An exposed β-strand poses a double chemical problem: its backbone needs hydrogen-bond partners, while the nonpolar side chains around it need shelter from water. The site considered here is largely made of such strands, and belongs to an acetyltransferase (GNAT) family protein from Bacillales.

Target sequence: MKITIKKYESKDEGKFINLISLCHEDEYLINIVNSPKLKFAYSAFFENELIGIIFGWTSSFHPYCTYFRIL

The starting design, a 91-residue minibinder: GRTVRFHIDAQDPDSEGVAKAKQGGYNIEIRIFLEPAEGADEDDDLYTLKAALRITPEDDDDEPLVEEEFELEVIDAKKQPYVYGTATFAN

All structures and outcomes come from comparing computed models, and none is measured.

## Design 1: positions 32 and 65

What I32F/L65I produces is much weaker predicted binding than the starting design. Binder Ile32, in strand 3, rests against target Phe68 and Ile70; phenylalanine keeps these partners and adds Ile54. Position 65 still meets target Met1, but binder Tyr82 loses its packing and backbone hydrogen bonding with target Tyr64. The larger ring may disturb the fit, though either replacement could be responsible.

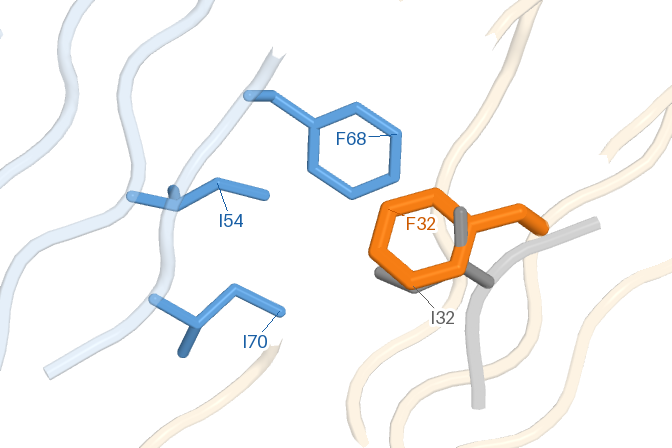
I32F beside target Ile54, Phe68 and Ile70, with the old side chain gray, the new one orange and target residues blue. Throughout, dashed lines are the polar contacts of just the one model drawn; the text follows the consensus of the predictions, so the two can differ.

## Design 2: position 85

With G85V in place, the target is predicted to be engaged far less well than by the working design. Binder Gly85, in strand 6, only grazes target Phe68. Valine presses against that ring, but the binder shifts, and its Phe6 leaves target Phe68 and Ile70. Glycine probably leaves room that the target needs.

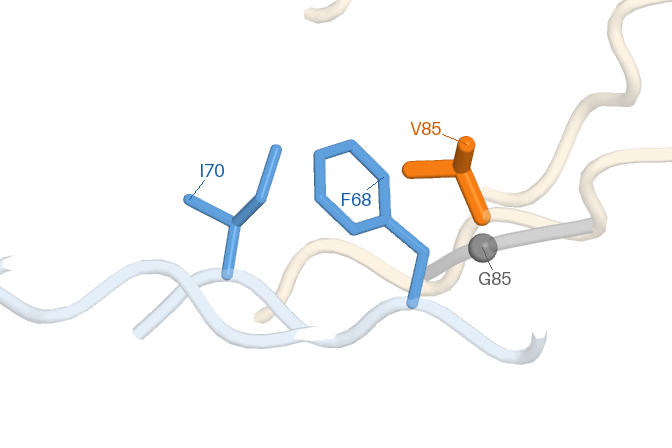
G85V with target Phe68 and Ile70.

## Design 3: positions 32 and 71

The I32L/E71W variant, built from the working design, is the weaker binder in the prediction. It docks differently: binder Leu32 gives up target Ile70 and hardly reaches Phe68. In strand 5, Trp71 lacks the backbone hydrogen bond that Glu71 makes to target Tyr42, and only brushes Lys39. Both positions lose contact, so neither can be singled out.

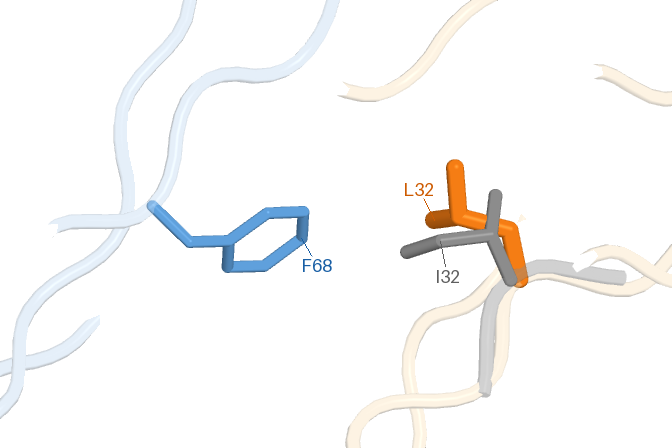
I32L and target Phe68, with the old binder laid onto the new pose.

## Design 4: positions 26 and 87

With Y26F/A87S, predicted binding weakens sharply. The binder shifts, moving its residue 26 from target Met1 to Ile3 and Ile5. Binder Ala87 lies against target Ile70, whereas Ser87 merely skims Phe68. A hydroxyl may suit this nonpolar spot poorly, but the two replacements are not separated.

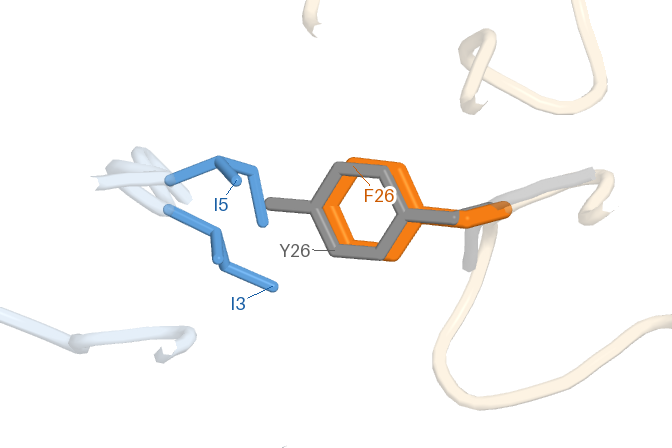
Y26F with target Ile3 and Ile5, the old binder overlaid on the new pose.

## Design 5: positions 6 and 86

Predicted binding strength for F6L/T86Q seems higher than for the working design, and both replacements are carried forward. In binder strand 1, Leu6 keeps target Phe68 but releases Ile70, while nearby Ile8 gains contact with Phe68. Binder Gln86 preserves threonine's backbone hydrogen bonds to target Phe68 and Ile70, without its packing on Arg69. The smaller leucine may let strand 1 settle around Phe68, although glutamine could also contribute.

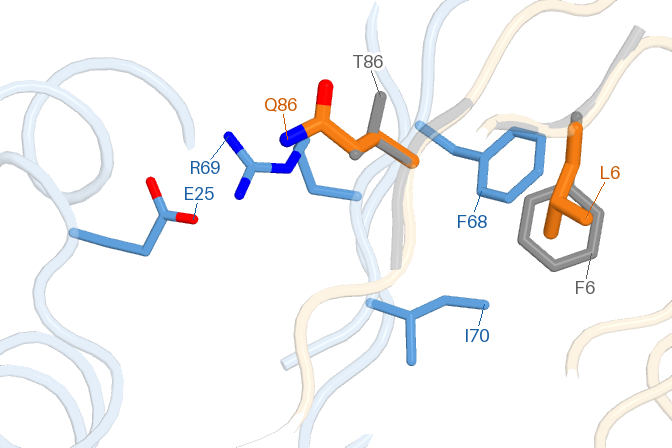
T86Q and F6L with target Glu25, Phe68, Arg69 and Ile70.

## Design 6: positions 6 and 79

What L6V/K79Y yields in the model is much weaker binding. Binder Val6 still contacts target Phe68, but Ile8 no longer does, and Ile32 picks up target Ile70. Loop position 79 stays marginal to target Pro63 and Tyr64. These modest changes do not readily explain so large a loss.

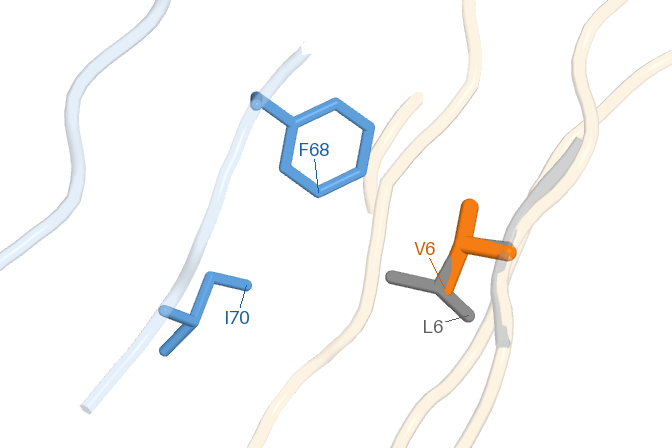
L6V with target Phe68 and Ile70.

## Design 7: positions 73 and 82

With E73R/Y82R in place, predicted engagement falls far below that of the working design. Binder residue 73 leaves target Lys39 and Phe40 for Tyr64. Binder Tyr82 pairs its backbone with target Tyr64 and Thr66 and lies against Tyr64 and Cys65; Arg82 holds no lasting contact. Lost strand pairing may matter, as may repulsion between Arg73 and target Lys39.

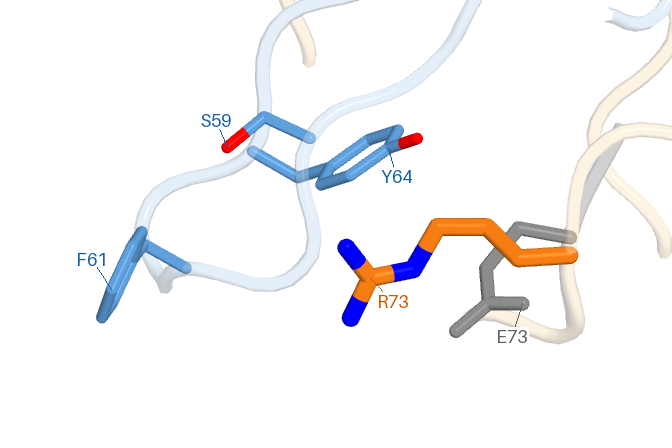
E73R with target Ser59, Phe61 and Tyr64, the old binder overlaid on the new pose.

## Design 8: position 1

The G1P variant of the working design is predicted to be a much weaker binder. The binder's terminal glycine just reaches target His24, and proline makes no persistent contact. Elsewhere, binder Glu71 loses its backbone hydrogen bond to target Tyr42. The contacts leave the size of this effect unexplained.

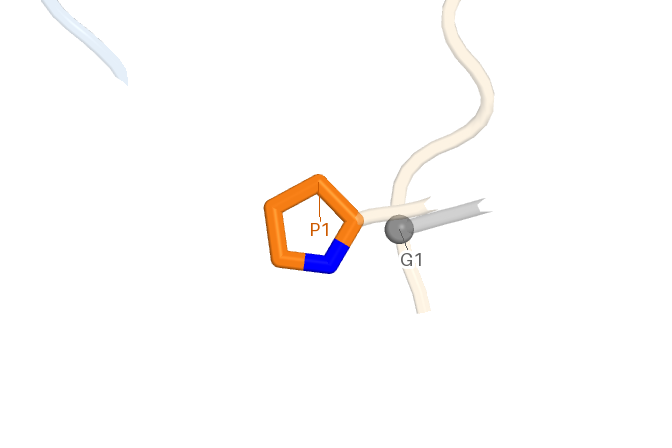
G1P, with the old binder laid onto the new pose and no target residue close enough to draw.

## Design 9: position 73

With E73M, predicted binding improves, and methionine joins the working design. Like glutamate, binder Met73 lies against target Lys39 and Phe40, but it also reaches Thr66. A flexible, uncharged chain plausibly suits the aromatic ring and lysine's hydrocarbon stem, without the cost of stripping water from a carboxylate. Farther away, binder Ile55 gains packing on target Ile3, and binder Leu65 pairs with that residue's backbone.

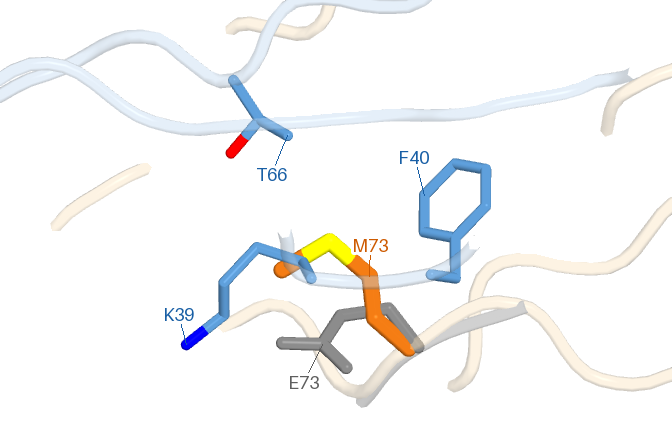
E73M with target Lys39, Phe40 and Thr66.

## Design 10: position 82

Modelled binding strength for Y82G seems far lower than for the working design. The binder adopts another pose, with Gly82 only skimming target Tyr64; the packing on Cys65 and backbone bonds to Tyr64 and Thr66 disappear. Glycine can form such bonds, but its flexibility and missing side chain probably leave the strand poorly anchored.

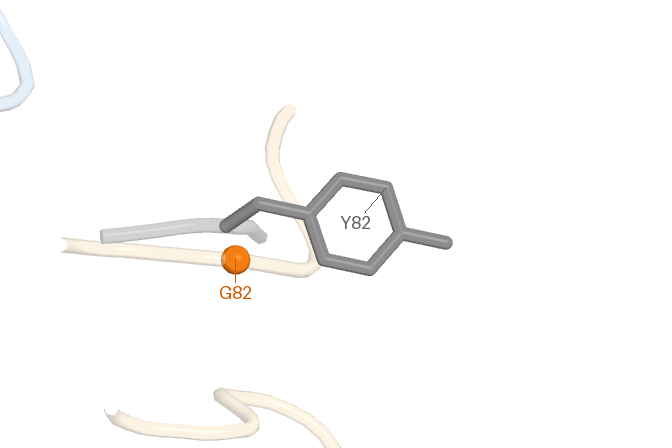
Y82G, with the old binder overlaid on the new pose and no target residue near enough to show.

## Design 11: position 81

What P81V produces is weaker predicted binding. Binder Pro81, in the loop before strand 6, has little contact with target Tyr64. Valine, which unlike proline has a backbone NH, hydrogen-bonds to that residue's backbone, and binder Gln80 and Val83 gain contacts with target Thr66. These gains do not explain the outcome; proline's rigidity may be worth more.

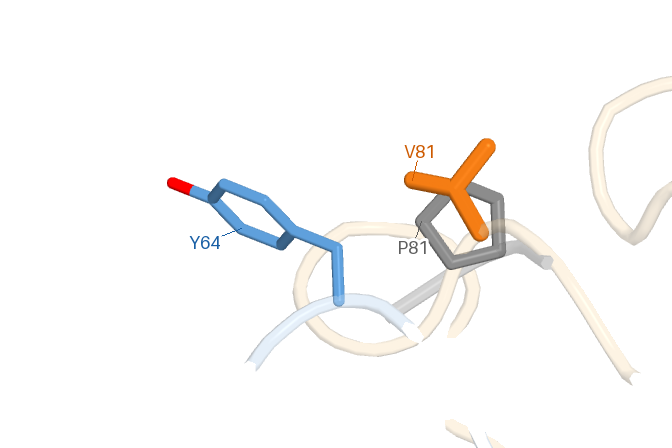
P81V with target Tyr64.

## Design 12: positions 82 and 84

With Y82K/Y84I in place, the target is expected to be held less well than by the working design. Binder Lys82 retains tyrosine's contacts, so strand pairing here does not require a ring. Binder Ile84 keeps its backbone bonds to target Thr66 and Phe68 and its packing on Tyr67, but loses Cys65. Binder Ile55 and Leu65 also release target Ile3. The tyrosines may provide better coverage, though their separate shares are unknown.

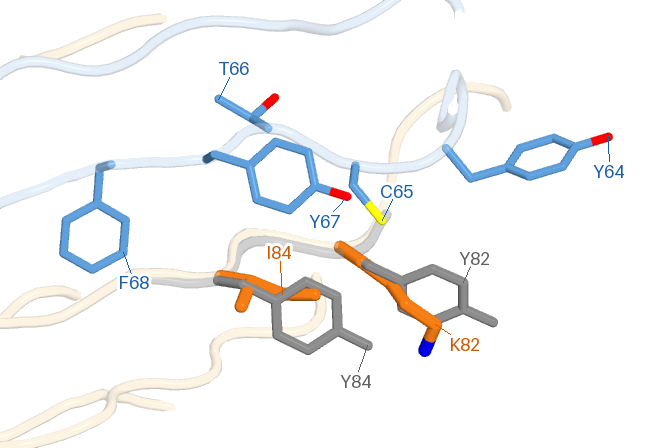
Y84I and Y82K with target Tyr64, Cys65, Thr66, Tyr67 and Phe68.

## Design 13: positions 79 and 85

Built from the working design, K79L/G85Y is predicted to bind far more weakly. Binder Leu79 remains peripheral, as lysine is. Binder Tyr85 covers target Phe68 and Ile70, while binder Leu6 and Ile8 lose Phe68. Together with G85V, this suggests that a side chain at 85 crowds strand 1 away from the target.

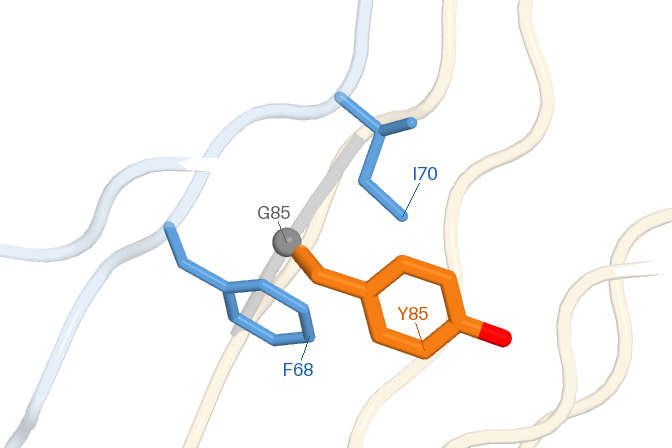
G85Y with target Phe68 and Ile70.

## Design 14: position 32

With I32R, computed binding drops steeply. Binder Arg32 keeps isoleucine's contact with target Phe68 and adds a hydrogen bond to Thr66, but the binder docks differently. A long, charged chain probably fits this nonpolar patch badly. Since the phenylalanine and leucine designs also fare worse, isoleucine's shape may matter too.

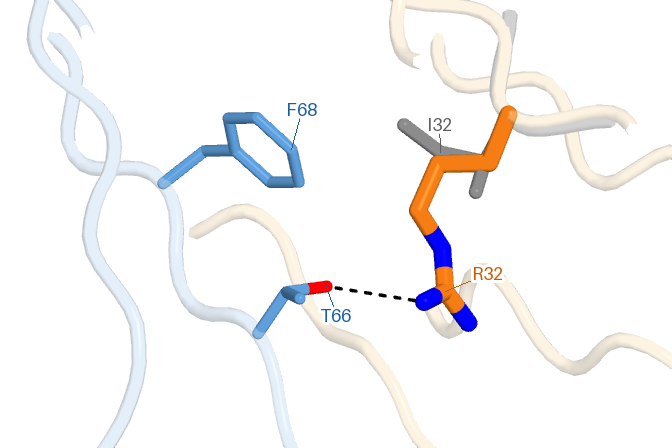
I32R with target Thr66 and Phe68, the old binder laid onto the new pose.

## Design 15: positions 53 and 70

Predicted binding strength for L53Y/F70L seems about level with the working design, which is retained. In binder strand 4, Tyr53 meets target Ile5 as leucine does. Binder Leu70 keeps target Ile5 and Tyr42 but loses Ile54. This patch may tolerate different hydrophobic shapes, or the two effects may cancel.

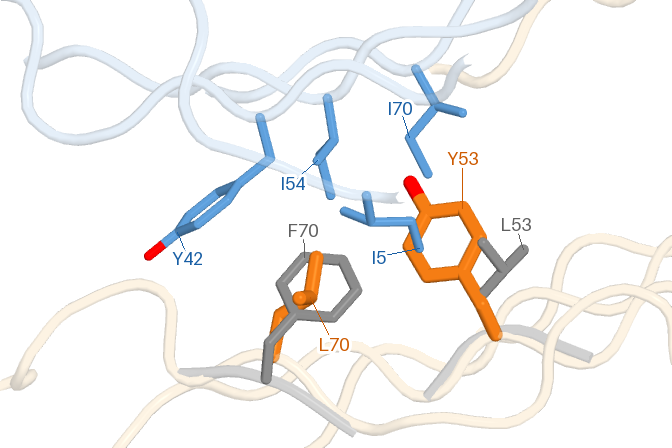
F70L and L53Y with target Ile5, Tyr42, Ile54 and Ile70.

## Design 16: positions 65 and 86

What L65K/Q86F gives is essentially unaltered predicted binding, and neither replacement is kept. Binder Lys65 abandons target Ile3 and only grazes Met1, while binder Tyr26 gains Met1 and Ile32 gains Ile70. Binder Phe86 matches glutamine's current contacts: backbone bonds to target Phe68 and Ile70, and packing on Arg69. Position 86 thus appears to work mainly through its backbone.

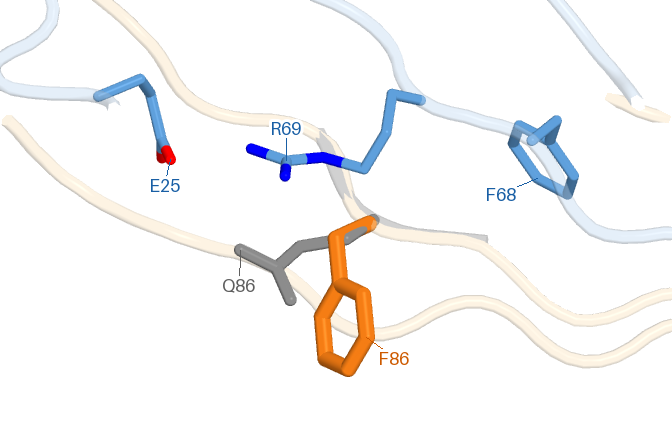
Q86F with target Glu25, Phe68 and Arg69.

## Design 17: positions 68 and 71

With E68D/E71N in place, predicted engagement is poorer than for the working design. Binder Glu68 lies against target Ile5, which aspartate, one methylene shorter, scarcely reaches. Binder Asn71 preserves the backbone hydrogen bond to target Tyr42, but binder Ile55 loses target Ile3. Reduced packing is a plausible cause, though neither replacement is tested alone.

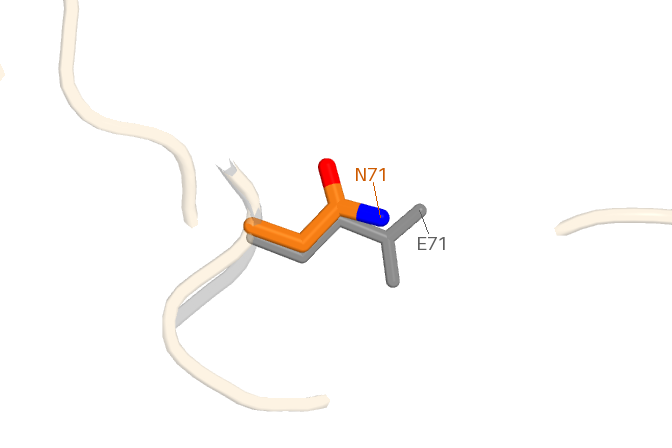
E71N, with no target residue close enough to draw.

## What the target asks of a binder

The best design overall is design 9, which carries F6L/E73M/T86Q. It has a confidently modelled interface and is predicted to bind far better than the starting design.

Its sequence: GRTVRLHIDAQDPDSEGVAKAKQGGYNIEIRIFLEPAEGADEDDDLYTLKAALRITPEDDDDEPLVEEEFELMVIDAKKQPYVYGQATFAN

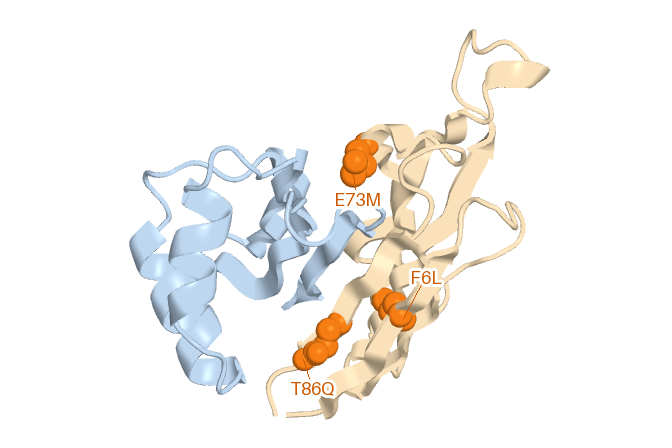
The whole final complex, target pale blue and binder pale orange, with side chains that differ from the start as orange spheres.

The predictions favor a binder strand whose residues 82, 84, 86 and 88 pair with the target backbone from Tyr64 to Ile70. Tyrosines are preferred at binder positions 82 and 84, with proline just before the strand at 81. Position 85 is best left as glycine, while 86 appears to accept quite different side chains.

Around target Phe68 and Ile70, the models favor compact nonpolar binder residues: Leu6, Ile8, Ile30, Ile32, Val83 and Ala87. Binder strand 5 supplies a second surface, with hydrophobic residues at 70 and 72 against target Tyr42, methionine at 73 against Lys39 and Phe40, and a chain at 68 long enough to reach Ile5.

The predictions argue against added bulk or charge near target Phe68, glycine at binder position 82 and proline at the binder's N-terminus. A new contact does not by itself improve predicted binding, especially when it displaces existing packing or strand pairing.